The target, a lysozyme inhibitor LprI family protein from Paraburkholderia: MLLMLGSFTPSRVNAQSIYSERFDYKLYRSSAAYFLGKSTAWIDELCKAQHNASQEDMDQCAHREFEDADDKLNKELRLFSEKAARNDKSLKADNYPLAWPYFKNSQDAWVQYRDNYCYGETYGLGQASMRYIVFWGCMERITKSRLQELKAPDAG

The starting design, a 69-residue minibinder: MPAWAKGFSDERLIFLIEYVIKQMEELIEELKSGDLSDADRKEIIRELESYEKFLKVMLEELEERRKKQ

Here is the predicted structure of the unmutated complex.
């Protein structure tokens, strides 16, 4: 068994690439796929207690938090679009400009803003083993801020 | 303060601080115990410097939160 000899373990050099290279988060599997076969309660406990979590587990816990925020935002956007579609019916009947195309364009631009900002925070670290926790934390924060912004008119 | 640090709960920040400290302790033990190549030693030092940066950011965020209370 040669696993005991650290000088024969080349993984430290290879790990430099994965902690410094460009990535596209859209190509990554979901946290649900990573945790396949685990109950929600088990995952909640792992991500909350974290005593036995590996580095990759911690990355996926952060990923999961972003996915939750993103799901909530997408739900809110669906409700918003349904309301906008009903209002646009009236606007169209009166030959007025429609609102939904501009709200959709603004949301598409916001997605580009979020993704680029978080790649920027991440790549700005240089080589860092914590880079994926940073990326997902950034994504979650900005997504939650957007959700809060979209819900403000309905908070009254 | 970067968005990633601002986005974490107090509980998450405390855990990550503890995790980073544990990782740094393990790296320091590796430096002490090792029959290490110069390249491996240099990489461990770089990893320690990287962890130190994260630790500083997380501690600063918690301190800012404490001042606001």
């Amino acid at each position: 068994m040669l696993l005991m000899l650290g000088s024969f373990t080349p993984s430290r050099v290879n790990a430099q690439s994965i902690y410094s290279e460009r990535f596209d988060y859209k190509l990554y599997r979901s946290s649900a796929a990573y945790f396949l076969g685990k109950s929600t309660a088990w995952i909640d406990e792992l991500c909350k207690a974290q005593h036995n979590a590996s580095q990759e587990d911690m990355d996926q816990c952060a990923h999961r938090e972003f996915e939750d925020a993103d799901d909530k935002l997408n739900k809110e956007l669906r409700l918003f679009s349904e309301k906008a579609a009903r209002n646009d019916k009236s606007l169209k009947a009166d030959n007025y400009p429609l609102a939904w195309p501009y709200f959709k364009n603004s949301q598409d631009a916001w997605v580009q803003y979020r993704d680029n900002y978080c790649y920027g925070e991440t790549y700005g670290l240089g080589q860092a083993s914590m880079r994926y926790i940073v990326f997902w934390g950034c994504m979650e924060r900005i997504t939650k801020s957007r959700l809060q912004e979209l819900k403000a008119p309905d908070a009254g | 303060m970067p968005a990633w640090a601002k986005g974490f709960s107090d509980e998450r920040l405390i855990f990550l601080i503890e995790y980073v400290i544990k990782q740094m302790e393990e790296l320091i033990e590796e430096l002490k115990s090792g029959d290490l190549s110069d390249a491996d030693r240099k990489e461990i030092i770089r990893e320690l410097e990287s962890y130190e940066k994260f630790l500083k950011v997380m501690l600063e965020e918690l301190e800012e939160r404490r001042k606001k209370q």

The target's site centered on a hydrophobic patch formed by Met58, Leu125, Met130, Ile133 and Val134. Around it lay a loop from Gly126 to Ser129, the polar Gln16, Gln50 and His51, and the charged Arg12, Glu121 and Arg141. Below, edited residues are the binder's, and the residues they touch are the target's.

All structures were modeled, and every binding effect is a prediction rather than a measurement.

## Candidate 1: W4F, G7D, F15M, E43K

Trp4 lay against Val134, Gly137 and Cys138, and Gly7 grazed Glu140 and Arg141. Phe15 rested on Gln50 and Met58, while Glu43 hydrogen-bonded to Gln16 and Gln127. For these edits, the predicted binding verdict was unfavorable.

The binder shifted. Asp7 formed a salt bridge with Arg141 but sat near the like-charged Glu121, Met15 added Lys48, Phe4 kept only Val134, and Lys43 kept only Gln16. The lost packing and hydrogen bonds may have outweighed the gains.

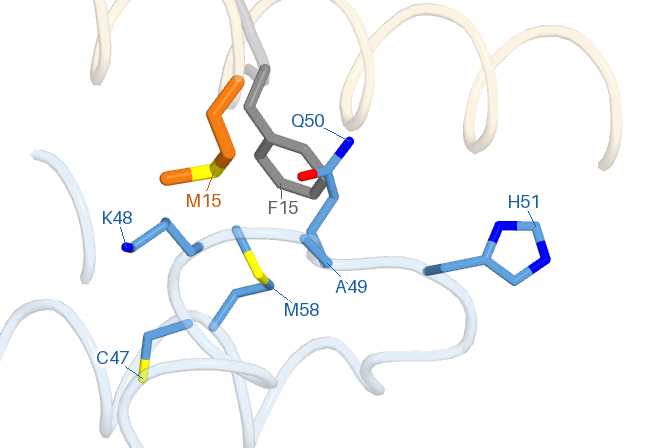
F15M near the target's Lys48, Gln50 and Met58, with the old side chain gray, the new one orange and target residues blue. Each close-up shows one of several predicted models, with close polar atoms joined by dashes; a bond that most other predictions lack is treated as absent in the text.

## Candidate 2: K6P, Y51H

Lys6 leaned on Arg141 despite their shared charge, and Tyr51 touched Met130 and hydrogen-bonded to Ser129. With both edits, affinity was expected to decrease sharply.

No reliable bound arrangement emerged. Proline may have disrupted the first helix, though its effect could not be separated from the histidine's.

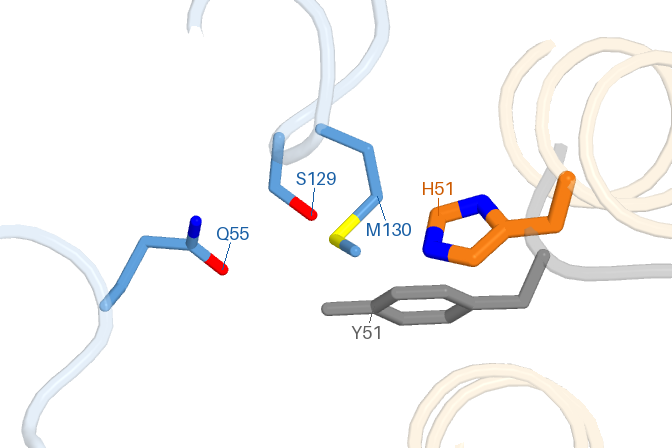
Y51H with the target's Gln55, Ser129 and Met130.

## Candidate 3: G7A, R12E

Gly7 only brushed Glu140 and Arg141, and the binder's Arg12 lay loosely near Gln50 and Glu65. Introducing the pair was predicted to raise binding, and this became the baseline.

Ala7 settled against Gly137, while Glu12 found no lasting partner. A methyl group suits the space over a glycine, and alanine favors helices, but either edit could have supplied the gain.

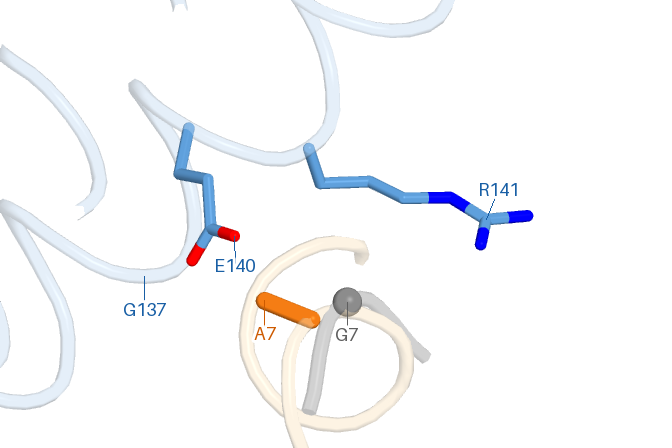
G7A beside the target's Gly137, Glu140 and Arg141.

## Candidate 4: P2G, A3G, Y19H, F54Y

Pro2 grazed Glu121, and Ala3 made a backbone hydrogen bond to it while touching Arg141 and Ile142. Tyr19 met Gln55, Met58 and Met130, and Phe54 sat on Met130 and Val134. What happened to modeled binding was that it went up, so all four edits were carried forward.

Tyr54 added packing against Leu125 and Ala128 and a hydrogen bond to Ala128's backbone. His19 kept the hydrogen bond to Gln55 but left Met130. The glycines touched little, yet the binder's Trp4 now reached Leu125 and Met130. The new hydroxyl and a better-seated tryptophan both plausibly contributed.

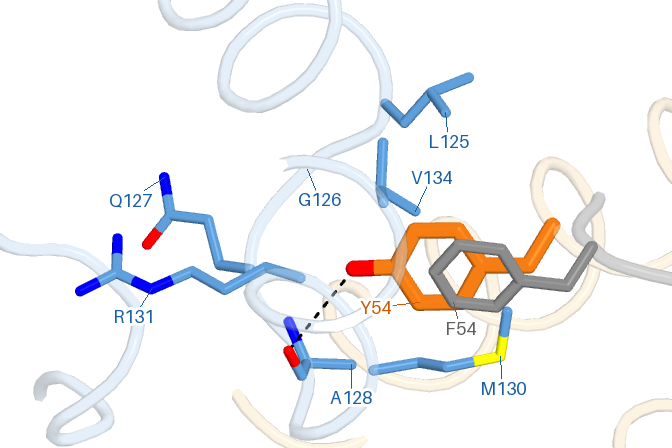
F54Y among the target's Leu125, Ala128, Met130 and Val134.

## Candidate 5: F15V

Phe15 spanned Gln50, His51 and Met58. The computed verdict on valine was strongly unfavorable.

Val15 reached only Gln50. This short, branched side chain probably left the surface underfilled, and it is also a poor helix former.

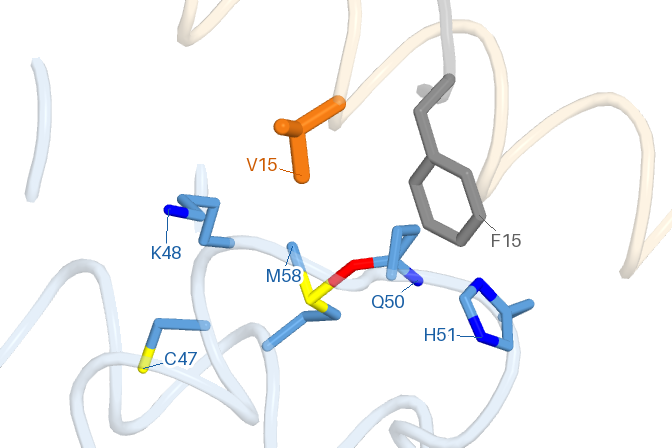
F15V facing the target's Gln50, His51 and Met58.

## Candidate 6: G2M, L27M, D40Q, E43W

Gly2 and Leu27 had no regular partners, Asp40 touched Val13, and Glu43 now just skimmed Ser17. With these edits, predicted affinity decreased steeply.

Trp43 lay against Gln16, Gln40 lost Val13, Met2 grazed Glu121, and Met27 stayed clear of the target. These modest changes did not explain so large a drop.

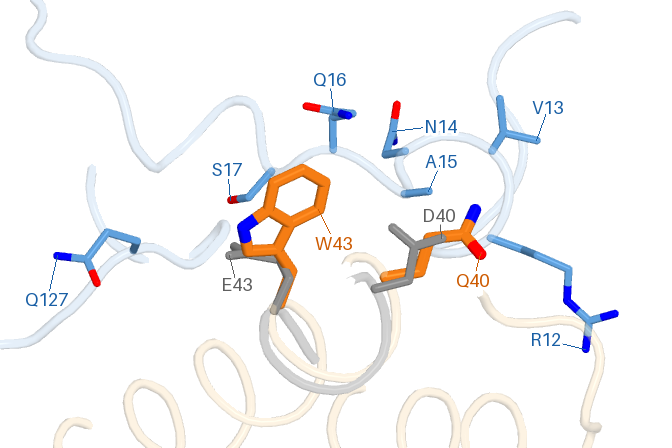
E43W and D40Q near the target's Val13, Gln16 and Ser17.

## Candidate 7: A7R, L16F, D40S, E43D

Ala7 sat on Gly137, Leu16 on Ile133 and Asp40 on Val13, with Glu43 brushing Ser17. Introducing this set lowered computed binding substantially.

Arg7 gained a salt bridge to Glu140, Phe16 added Met130, and Asp43 made a backbone hydrogen bond with Gln127. Meanwhile Ser40 left Val13 and the binder's Lys6 left Arg141. No single cause stood out, and new contacts were no guarantee of a better design.

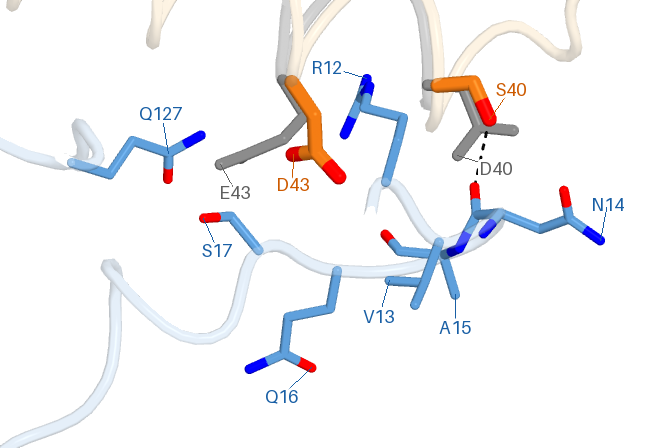
E43D and D40S with the target's Arg12, Val13 and Gln127.

## Candidate 8: L27M

Leu27, in the second helix, had no persistent contact with the target. With methionine there, predicted binding went down.

Met27 merely grazed the target's Arg12, which explained little. Leucine may have better supported the binder's own fold.

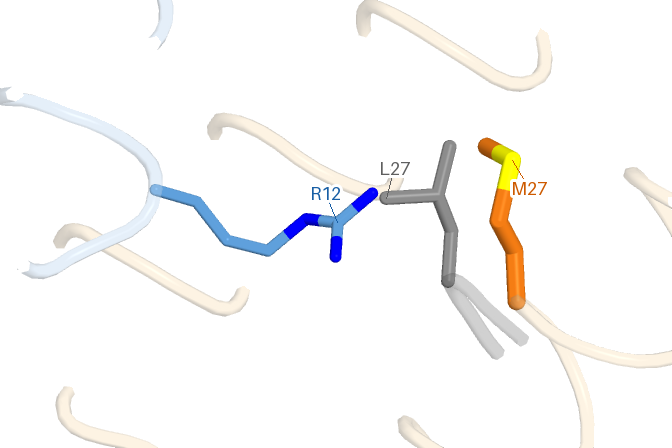
L27M near the target's Arg12.

## Candidate 9: K6N, F15M, L16E, L36Q

Lys6 touched Arg141, Phe15 covered Gln50, His51 and Met58, and Leu16 met Ile133. Leu36 sat in a loop without a target partner. The modeled verdict on this combination was heavily unfavorable.

The binder could not be placed with confidence. Putting a charged glutamate against hydrophobic Ile133 was a likely cost, although that edit was not tested alone.

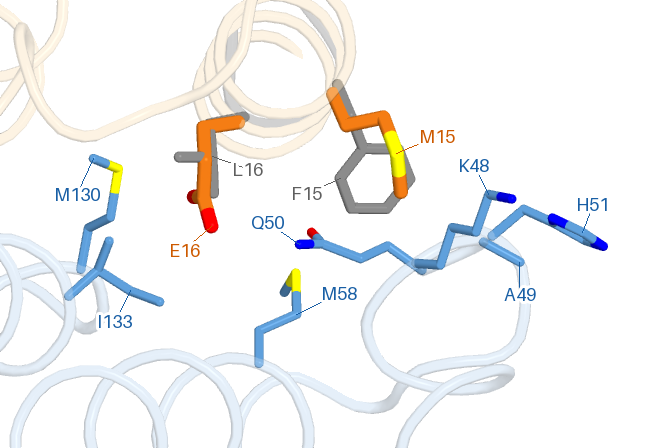
L16E and F15M laid onto the baseline's pose, near the target's Gln50, Met58 and Ile133.

## Candidate 10: E43Q

Glu43, in the third helix, made only glancing contact with Ser17. With glutamine in its place, affinity was expected to increase, and the edit joined the baseline.

Gln43 rested against Gln16, and the binder's Tyr54 gained a hydrogen bond to the backbone of Gln127. A neutral amide is easier to draw out of water than a carboxylate of similar size, which may have let the helix settle against the target.

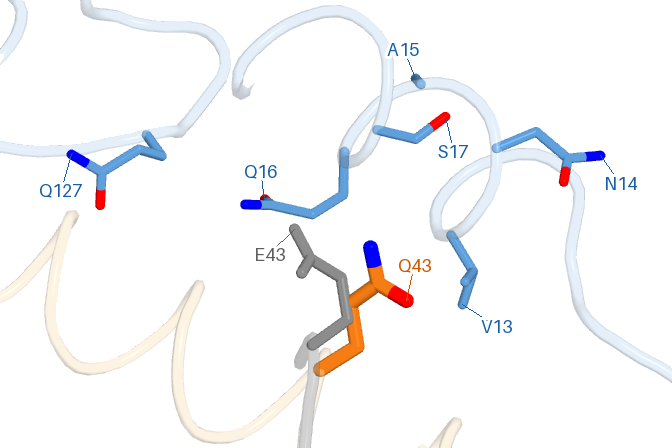
E43Q beside the target's Gln16, Ser17 and Gln127.

## Candidate 11: Y54L

Tyr54 nestled among Leu125, Met130 and Val134 and hydrogen-bonded to the backbones of Gly126, Gln127 and Ala128. Introducing leucine was predicted to lower binding greatly.

Leu54 retained only Leu125 and Met130. The binder's Ser50 and Lys53 found new hydrogen bonds to the target's backbone, but these apparently could not replace a ring that filled the patch and a hydroxyl that held the loop.

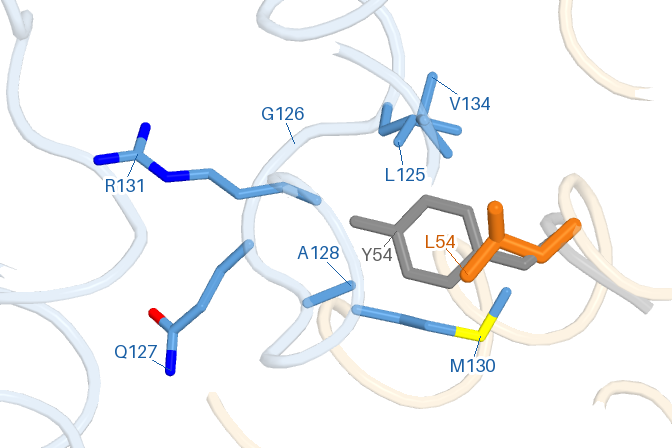
Y54L against the target's Leu125 to Ala128, Met130 and Val134.

## Candidate 12: F15L

Phe15 still lay across Gln50, His51 and Met58. What happened with leucine was that computed binding stayed about level, and the baseline kept phenylalanine.

Leu15 gave up Met58 but held Gln50 and His51. Set beside valine, this suggested that a hydrophobic side chain long enough to reach His51 mattered more than an aromatic ring.

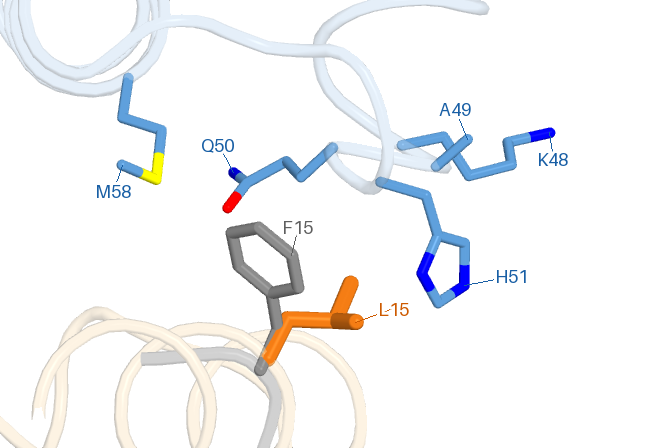
F15L facing the target's Gln50, His51 and Met58.

## Candidate 13: W4L

Trp4 stretched over Glu121, Leu125, Met130, Val134, Gly137 and Cys138. For leucine here, the predicted verdict was severely unfavorable.

No dependable pose remained. Tryptophan's broad double ring probably served as an anchor, consistent with the reduced reach of Phe4 in the first candidate.

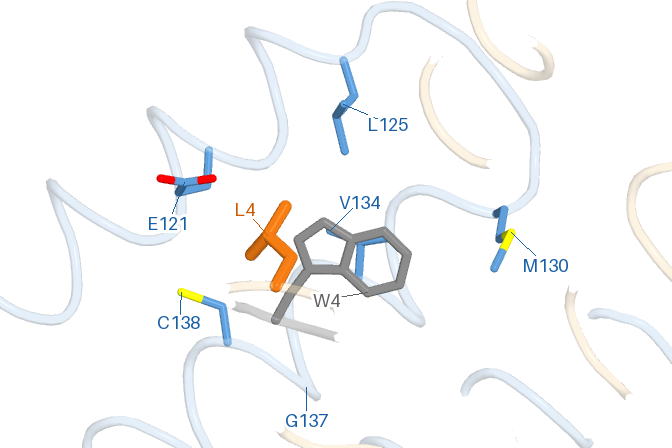
W4L among the target's Glu121, Leu125, Val134 and Cys138.

## Candidate 14: G2F, F8I, E30R, I44F

Gly2 by now made a backbone hydrogen bond to Glu121, and Phe8 touched Ala62, Ile133 and Gly137. Glu30 formed a salt bridge with the target's Arg12, while Ile44 had no regular partner. With these replacements, affinity was expected to decrease markedly.

Phe2 met Glu121 and Leu125, but Ile8, Arg30 and Phe44 made no lasting contact. Losing the ring at position 8 and reversing a charge opposite arginine were both plausible costs.

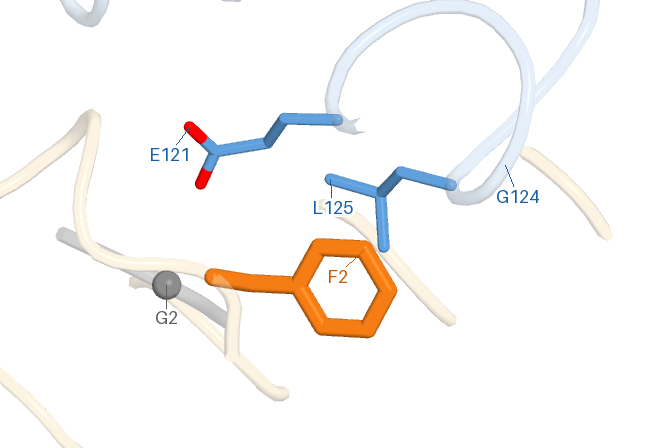
G2F near the target's Glu121, Gly124 and Leu125.

## Candidate 15: D40Y, E47Q

Asp40 lightly touched Val13, and Glu47 leaned on Gln16. Introducing both edits lowered modeled binding by a wide margin.

Tyr40 found no partner, and Gln47 only skimmed Gln127 and Ala128. The binder also lost Glu30's salt bridge to Arg12 and Tyr54's bond to Gln127. Removing two acids may have weakened attraction to the region around that arginine.

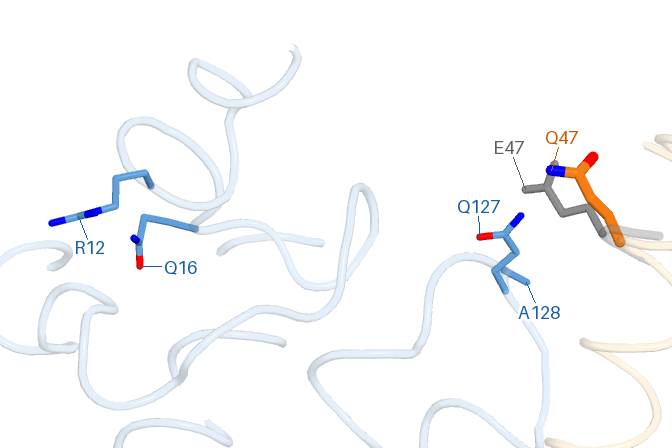
E47Q with the target's Arg12, Gln16, Gln127 and Ala128.

## Candidate 16: A7Y, E11K, E26M, D40E

Ala7 fitted against Gly137, Glu11 brushed Lys48, Asp40 brushed Val13, and Glu26 had no stable contact. With this group, predicted binding went far down.

No convincing complex formed. Tyrosine may have crowded Gly137, and Lys11 may have repelled Lys48, but neither effect was isolated.

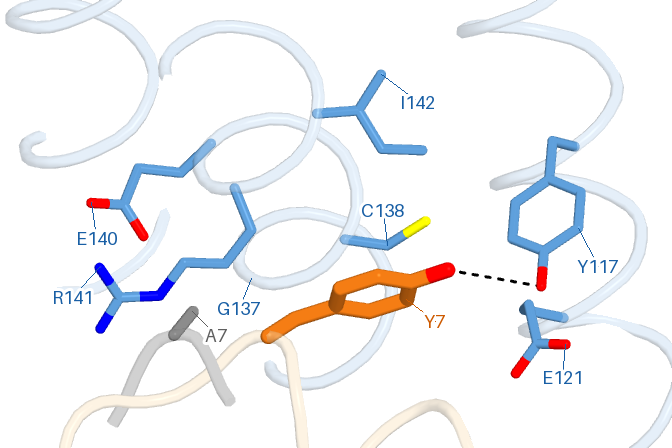
A7Y near the target's Gly137, Glu140 and Arg141.

## Candidate 17: F15R, Q43Y

Phe15 covered Gln50, His51 and Met58, and Gln43 touched Gln16. The computed verdict on the pair was deeply unfavorable.

Tyr43 engaged Arg12, Gln16 and Gln127, but Arg15 hardly reached Lys48, Ala49 and Gln50, and the binder's Tyr54 let go of Gly126. Lost packing at position 15, as with valine, was a likely contributor.

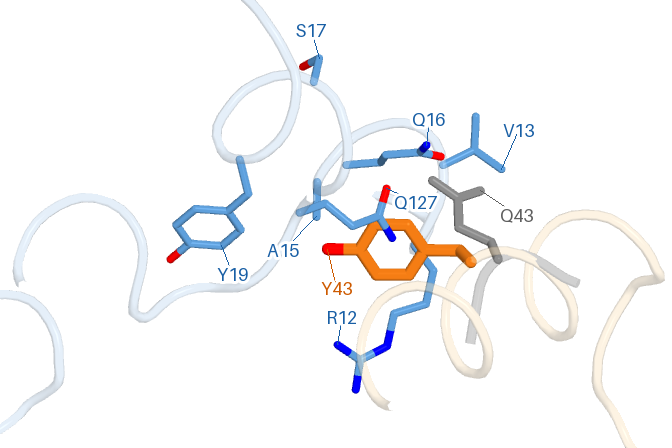
Q43Y beside the target's Arg12, Gln16 and Gln127.

## Candidate 18: Y51F

Tyr51 rested on Ala128 and hydrogen-bonded to Ser129. Without its hydroxyl, affinity was expected to stay roughly the same, and the baseline kept tyrosine.

Phe51 still lay on Ala128. The bond to Ser129 appeared dispensable, perhaps because water could satisfy the serine equally well.

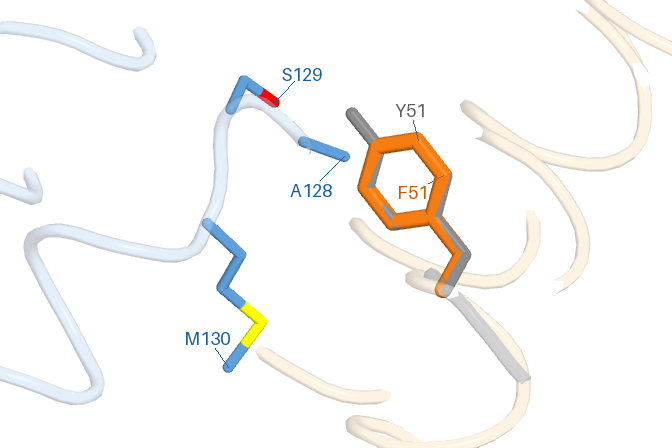
Y51F with the target's Ala128, Ser129 and Met130.

## Candidate 19: S37A

Ser37 sat in a loop with no lasting target contact. Introducing alanine left predicted binding essentially intact, and the edit was not carried forward.

Ala37 likewise stayed off the target, which probably explained the tolerance. The binder's Ala7 picked up Glu140, while Tyr54 lost its bond to Gln127.

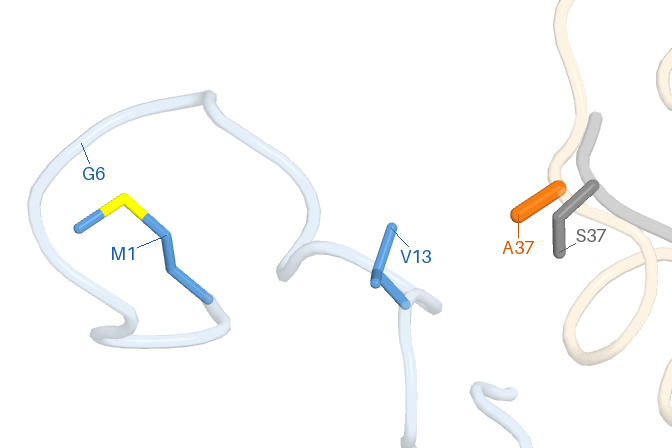
S37A with the target's Met1, Gly6 and Val13.

## The resulting design

Candidate 10 was the best overall, carrying P2G, A3G, G7A, R12E, Y19H, E43Q and F54Y. It was predicted to bind far better than the start, with a confidently modeled interface.

Its sequence: MGGWAKAFSDEELIFLIEHVIKQMEELIEELKSGDLSDADRKQIIRELESYEKYLKVMLEELEERRKKQ

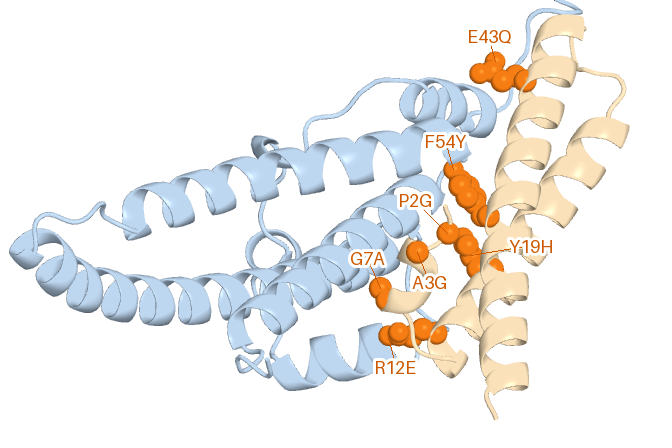
The whole final complex, with the target pale blue, the binder pale orange and side chains that differ from the start as orange spheres.

## What this target wants

The predictions favored two aromatic anchors on the binder. Trp4 covered the hydrophobic patch, and Tyr54 shared that patch while hydrogen-bonding to the neighboring loop's backbone. Position 15 needed a hydrophobic side chain with reach, either phenylalanine or leucine, and position 43 did best with neutral glutamine.

Other preferences were less certain because they came from combined edits: a small alanine at 7 over the target's Gly137, hydrophobic Phe8 and Leu16 against its Ile133, and acidic Glu30 opposite its Arg12. The binder's Ser37 and Tyr51 could each spare a hydroxyl.

The predictions argued against shrinking either anchor to leucine, shortening position 15 to valine, or trading Leu27 for methionine. More tentatively, they disfavored bulk at 7, proline at 6, and charge at 15 or 16, where the binder met the target's hydrophobic surface.